User: The target is a lipocalin-like domain-containing protein from Odoribacter, possibly just one domain of it.

Target sequence: MAAPFVGRWRYEANQLYYEMEVTAGIYNLCFYSVKDTLGNELWCGVTRFRMKKEGDKLISEELDTRQNELGIGEWQSVDPNELRIKIWDNGNPEEAGTVRIYRRLNEEG

Starting minibinder: MSEELREVLEYFENEEGEMTEEDLETQLRFLRRLIENFISLIRKLKASPDSKTRKLLIAMIKQSRQQIIDFAPFILIVVLRDIARNQ

The two are predicted to dock like this:
């Protein structure tokens, strides 16, 4: 009964670090941040989400539409240190169908 | 695999649980980071001479303010609900 997907994650793109901290509990929270390569935080936000099953797929649904970072996304993990999120719809049509590949940050397992 | 997916969903379906001290600390840490981001954006606005950059920063500041306005009361509501449920 490990805490799947919970923890801190990062993917890198366009010379930026995109970090995400996922928590589960009475409410599920995702704290996201964008950092430059020096570690300076350029932007951050927090959103609530719900997880549900659609067939064999695990789907996140962001509850606050004003923050559309997660939107509706499909989550999967090929190992404990990799989280893949396929964006179904996050309000940005250019991101629909793209896959973000996060690596776990080893601070709180 | 179906069993693994079910276990994941059970972990994330705890909407009626209790708030732990660790949960509260995490939520307060998130709020602090939101506030730090807001302050950082205001500092950048004060330092920016360029009209285009200032317009972008103002939009970001408004969005950051809204995140704080939405998130701070949420923490209080969650705590108060937990207290009421345990009485």
């Amino acid at each position: 009964m490990a805490a799947p997907f919970v923890g801190r994650w990062r993917y890198e793109a366009n010379q930026l670090y995109y970090e995400m901290e996922v928590t589960a509990g009475i409410y599920n929270l995702c704290f996201y941040s964008v950092k430059d390569t020096l570690g300076n935080e350029l932007w951050c936000g927090v959103t609530r989400f719900r997880m549900k099953k659609e067939g064999d797929k695990l789907i996140s649904e962001e509850l606050d539409t004003r923050q559309n970072e997660l939107g509706i996304g499909e989550w999967q993990s090929v190992d404990p240190n990799e989280l893949r999120i396929k964006i179904w719809d996050n309000g940005n049509p250019e991101e629909a169908g793209t896959v973000r590949i996060y690596r776990r940050l080893n601070e709180e397992g | 695999m179906s069993e693994e997916l079910r276990e994941v969903l059970e972990y994330f379906e705890n909407e009626e649980g209790e708030m732990t001290e660790e949960d509260l600390e995490t939520q307060l840490r998130f709020l602090r980071r939101l506030i730090e981001n807001f302050i950082s954006l205001i500092r950048k606005l004060k330092a920016s001479p360029d009209s285009k950059t200032r317009k972008l920063l103002i939009a970001m500041i408004k969005q950051s303010r809204q995140q704080i306005i939405d998130f701070a009361p949420f923490i209080l509501i969650v705590v108060l609900r937990d207290i009421a449920r345990n009485q």

Model: All structures and binding effects discussed here are computed predictions and should not be taken as experimental results.

User: What does S64H do in the binder's third helix?

Model: The predicted effect is negative. S64 lies against the target's W43. Histidine keeps that contact and reaches the target's C44, but the binder's L41 loses its hold on W43. Although contacts form elsewhere, the larger ring may disturb the fit around this tryptophan. The starting design remains the baseline.

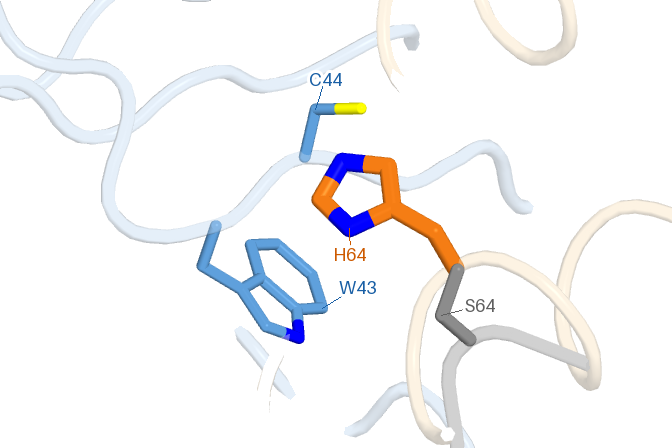
S64H beside target W43 and C44, with the old side chain in gray, the new one in orange and target residues in blue. Throughout, dashed lines are the polar contacts of just the one model drawn; the discussion ignores those that don't recur across predictions.

User: How about P73I, further along that helix?

Model: It gives a predicted gain and becomes the baseline. Neither proline nor isoleucine makes lasting contact with the target. Elsewhere, binder T26 meets target T23 and binder R33 forms a salt bridge with target E21, while binder L5 and Q27 lose touch with target K53 and L29, respectively. Proline lacks a backbone NH for helical hydrogen bonding, so replacing it plausibly steadies the helix that presents the binder's F71 and F74.

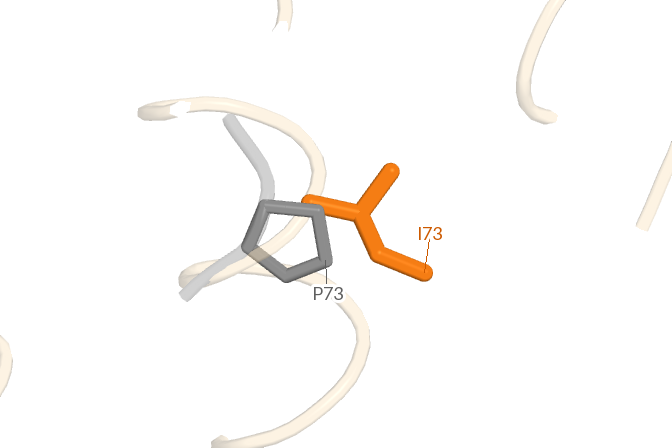
P73I, with no target residue near enough to show.

User: With I73 in place, what happens with D23E in the second helix?

Model: Predicted binding is essentially unchanged, so the baseline stays. D23 only grazes the target's A24, and the longer glutamate brushes A24, G25 and I26. Binder Q27 regains target L29 as binder T26 loses target T23. Extending the same charge along this target loop seems to add little.

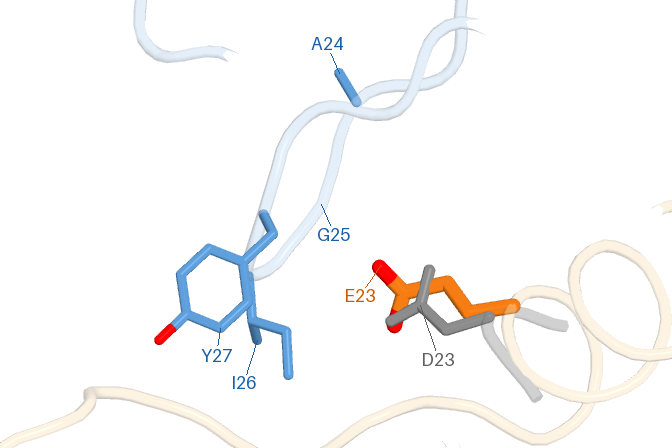
D23E near target A24, G25, I26 and Y27.

User: And F30I, in the same helix?

Model: The calculation strongly disfavors it, and F30 is kept. The phenylalanine rests across the target's E21, T23, L29 and F31. Isoleucine holds on to L29 and F31 and picks up V46, but no longer reaches E21 or T23. Both side chains are hydrophobic, so the likely difference is shape: a flat ring spans this surface better than a shorter, branched group.

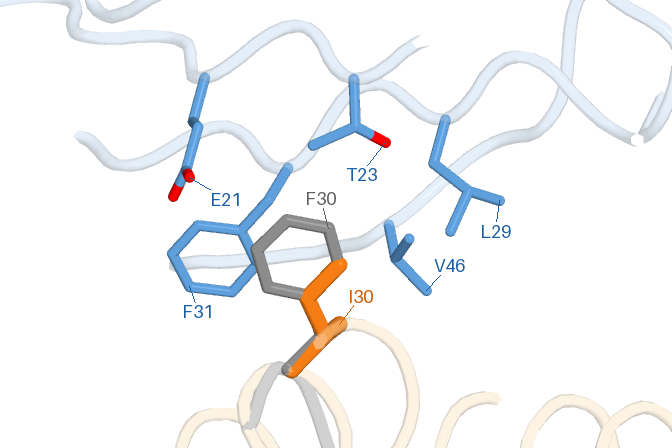
F30I among target E21, T23, L29, F31 and V46.

User: Back at binder position 64, how does S64N fare?

Model: It is expected to hurt, so serine stays. Asparagine gives up serine's contact with the target's W43 and finds no stable replacement. The binder's L41 also comes away from W43, just as it does with histidine. Both substitutes are larger than serine, which suggests that a small residue here lets the surrounding side chains close around the tryptophan.

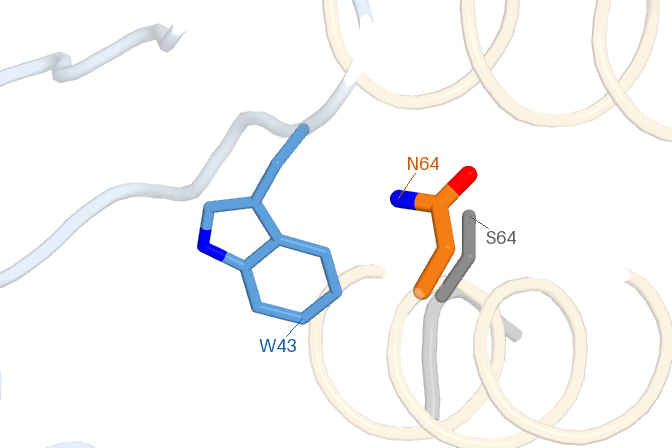
S64N next to target W43.

User: What about reversing a charge in the second helix with R33E?

Model: Predicted binding is stronger, and the baseline now carries R33E/P73I. Arginine touches the target's F31 and forms a salt bridge with its E21. Glutamate keeps only the F31 contact, but hydrogen bonds appear from binder N37 to target E41 and from binder N14 to the backbone of target G25. The binder's R29 still pairs with E21, so the lost bridge may be redundant. The benefit could come from the wider adjustment, since E33 itself gains no partner.

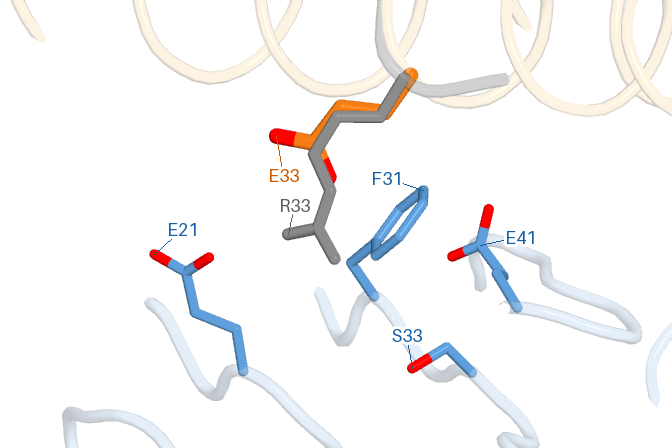
R33E with target E21, F31, S33 and E41.

User: What does E15V do in the loop after the first helix?

Model: It brings a predicted loss and is not carried forward. E15 lies against the target's Y27 and forms a salt bridge with its R50. Valine cannot pair with that charge and touches the target's I26 instead. The binder also settles differently: its F12 and Q27 engage target Y27, while its V8 leaves target P4, F5 and L58. The salt bridge may help keep the first helix in position.

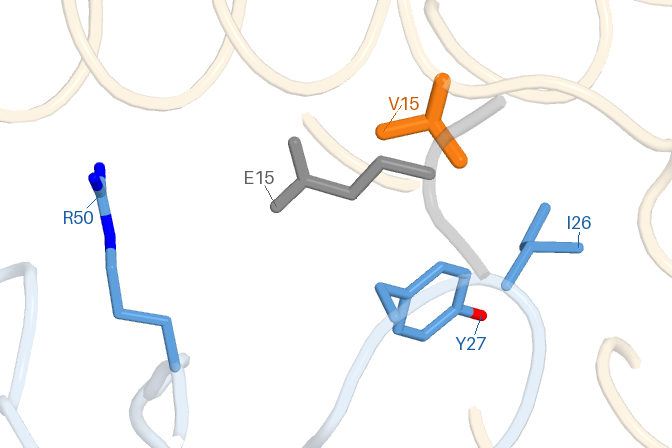
E15V near target I26, Y27 and R50.

User: And S51G, at the start of the third helix?

Model: The predicted effect is neutral, leaving the baseline as it is. Neither serine nor glycine has a persistent partner on the target. The distant binder residue R81 stops nestling against target I26 and Y27, with no evident cost.

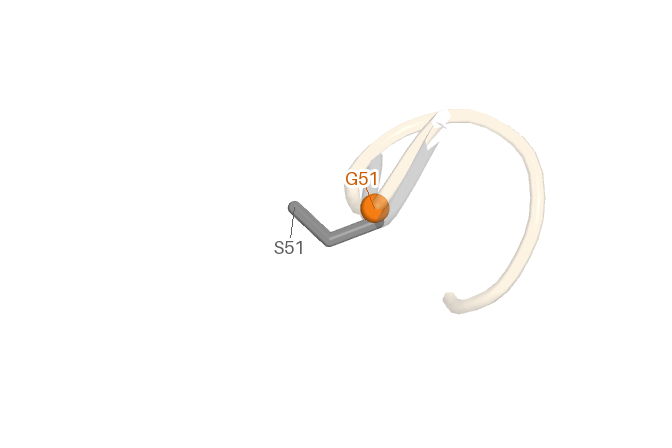
S51G, with no target residue within drawing range.

User: How does L5E affect the first helix?

Model: The calculation shows no real preference, so L5 remains. Leucine contacts the target's D56 and L58. Glutamate keeps L58, drops D56 and makes a salt bridge with the target's K53. The new charge pair may roughly offset the loss of a hydrophobic side chain.

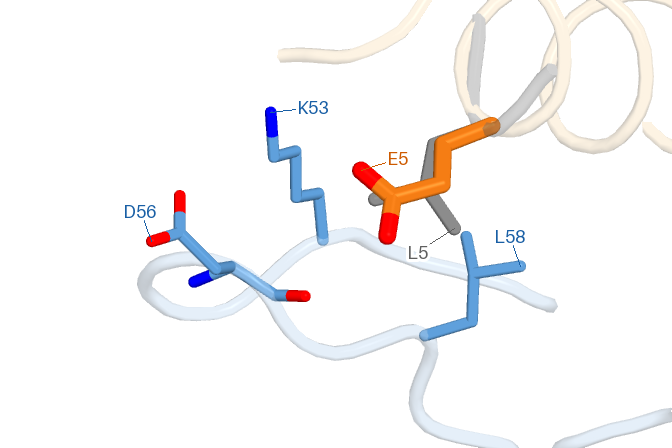
L5E with target K53, D56 and L58.

User: What comes of F71L in the third helix?

Model: Predicted binding is much weaker, and the edit is dropped. F71 sits against the target's L29 and V46, whereas leucine reaches only V46. Further away, binder N14 loses its hydrogen bond to target G25, and binder E15 loses its salt bridge with target R50. The smaller side chain probably leaves this hydrophobic patch underfilled, loosening the fit beyond the edit itself.

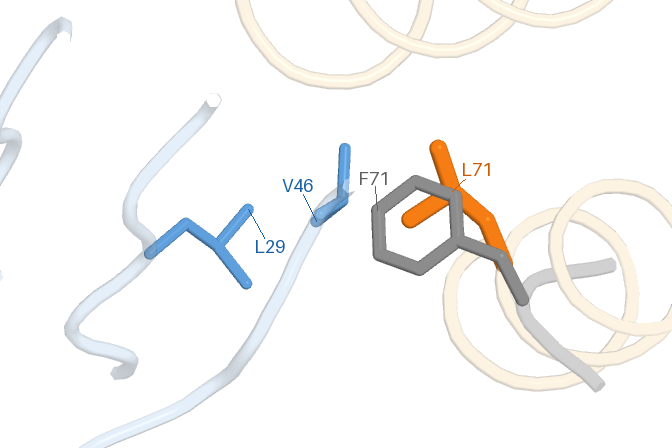
F71L beside target L29 and V46.

User: And a larger ring there, F71W?

Model: This is also disfavored by the calculation, though less severely, so F71 stays. Tryptophan preserves the contacts with target L29 and V46 and extends to R48, while binder R81 slips off target I26. Those changes do not clearly explain the loss. Taken with leucine, the result suggests that the site suits an aromatic ring of phenylalanine's size.

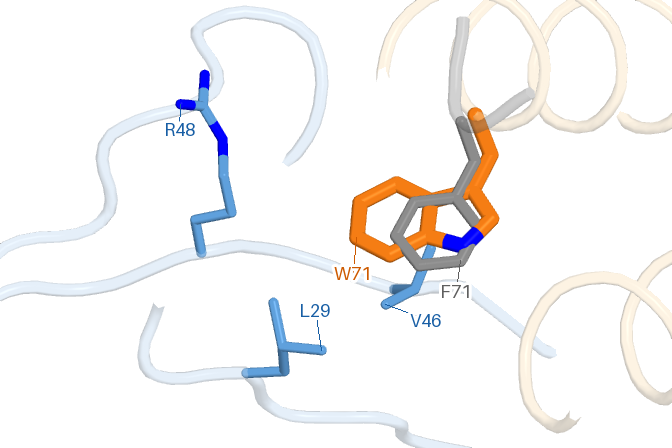
F71W with target L29, V46 and R48.

User: What about R81K, near the binder's C-terminus?

Model: No appreciable gain or loss is predicted, and the baseline holds. Arginine lies along the target's I26 and Y27 and hydrogen bonds to Y27, while lysine merely skims Y27. These interactions look clear in the model but appear to contribute little.

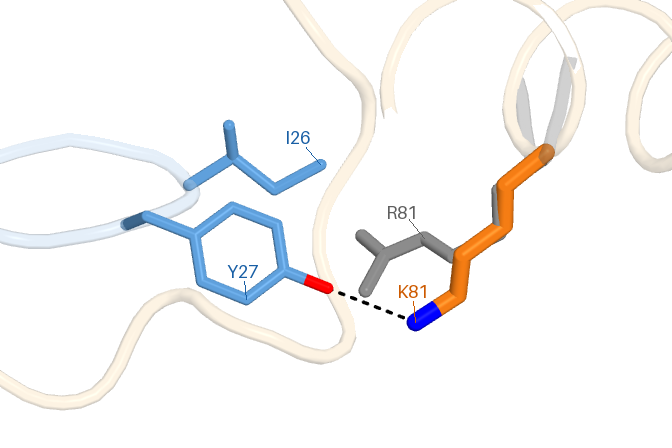
R81K near target I26 and Y27.

User: How does R29Y fare in the second helix?

Model: Predicted binding stays about level, so R29 is retained. Its salt bridge with the target's E21 gives way to a glancing contact from tyrosine, and binder R81 eases away from target I26 and Y27. Even with arginine already gone from binder position 33, a charge partner for E21 seems dispensable.

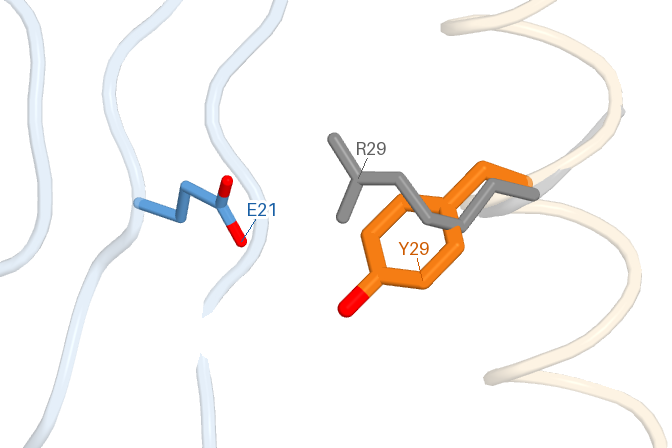
R29Y beside target E21.

User: What does Y11R do in the first helix?

Model: The predicted effect is negative, and the baseline keeps Y11. Tyrosine covers the target's A3, P4 and A24, whereas arginine settles on no target residue. The binder's V8 also loses target P4, F5 and L58. A flexible, charged side chain is probably a poor match for these small nonpolar residues, and the ring may help seat this part of the helix.

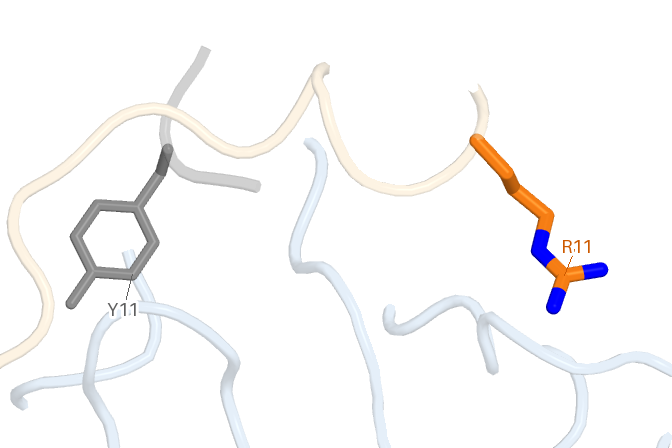
Y11R with the old binder overlaid on the new pose, and no target residue near enough to show.

User: Returning to binder position 33, what about E33V?

Model: A large loss is predicted, so E33 stays. Valine touches the target's F31 just as glutamate does. However, binder N37 loses its hydrogen bond to target E41, binder L41 leaves target W43, and binder F12 leaves target V6. The direct contact does not account for the result. One possibility is that valine, which branches close to the backbone, suits the helix less well than either glutamate or arginine.

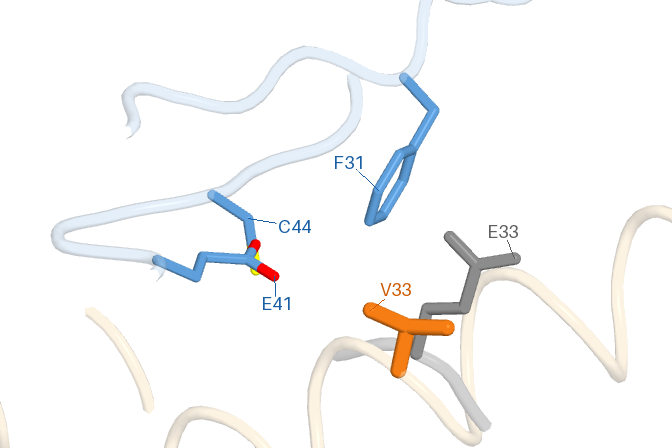
E33V with target F31, E41 and C44.

User: And Y11F?

Model: It is expected neither to help nor to hurt, and the baseline is unchanged. Phenylalanine keeps tyrosine's contacts with target A3, P4 and A24 and adds M1 and V6, although binder F12 gives up that same V6. Set beside the arginine result, this suggests that the ring matters and the hydroxyl is optional.

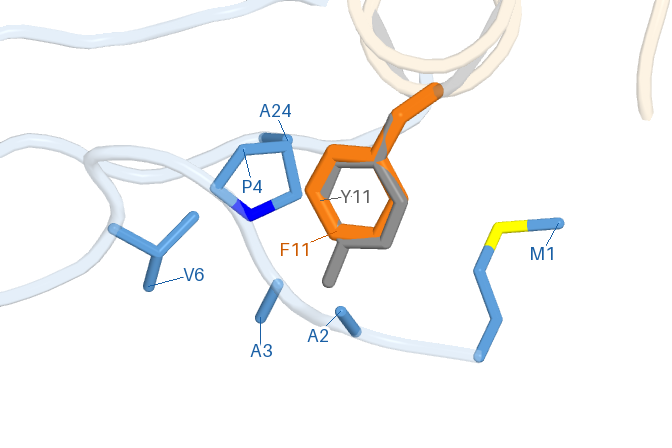
Y11F with target M1, A2, A3, P4, V6 and A24.

User: What happens with F30W?

Model: Predicted binding is weaker, so F30 stays. Tryptophan retains the target's E21, T23, L29 and F31, adds V46 and hydrogen bonds to E21. Yet binder F12 loses target V6 and V22, binder N14 loses its hydrogen bond to target G25, and binder E33 comes close to the like-charged target E41. The bulkier ring may gain locally while displacing the rest of the binder, though it costs less than isoleucine.

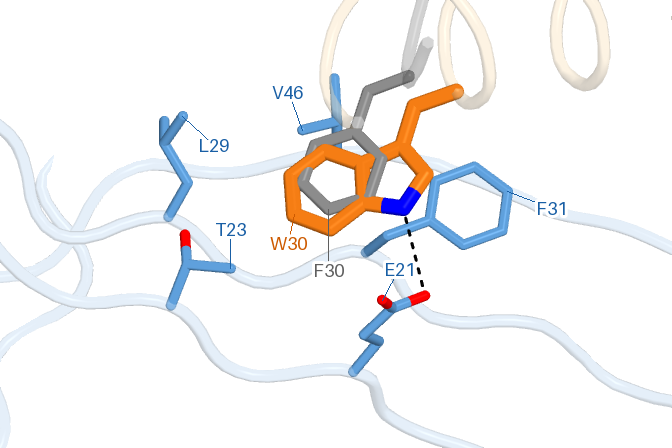
F30W among target E21, T23, L29, F31 and V46.

User: Which design is best overall, and what does this target want from a binder?

Model: The best is R33E/P73I, with a confidently modelled interface and much stronger predicted binding than the starting design.

Final sequence: MSEELREVLEYFENEEGEMTEEDLETQLRFLRELIENFISLIRKLKASPDSKTRKLLIAMIKQSRQQIIDFAIFILIVVLRDIARNQ

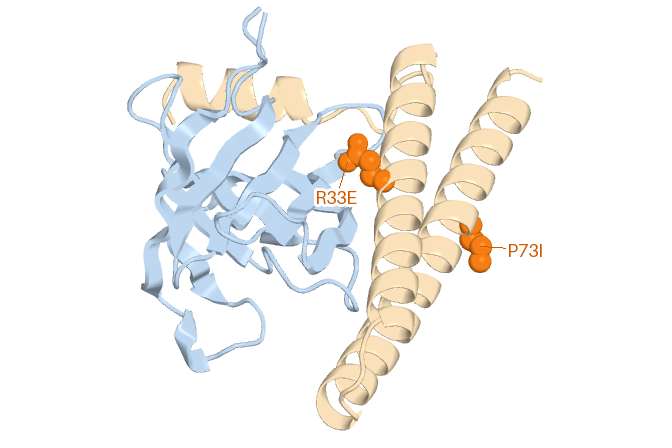
The final complex, with the target in pale blue, the binder in pale orange and the R33E and P73I side chains as orange spheres.

The predictions favor phenylalanine at binder positions 30 and 71, covering the target surface around L29, F31 and V46. They also favor an aromatic ring at 11 against target A3 and P4, glutamate at 15 opposite target R50, and a small serine at 64 beside target W43. Glutamate is the preferred residue tested at 33, and isoleucine is preferred to proline at 73, probably for the helix's sake. Binder F12 and L9 make broad contacts around target M51 but are untested, while positions 5, 23, 29, 51 and 81 tolerate the edits tried.

The calculations argue most strongly against smaller aliphatic residues at 30 or 71 and valine at 33. They also disfavor tryptophan at 30 or 71, larger side chains at 64, arginine at 11 and valine at 15. Extra local contacts are no guarantee of a predicted gain, and this target appears to prefer side chains that fit without unsettling the rest of the interface.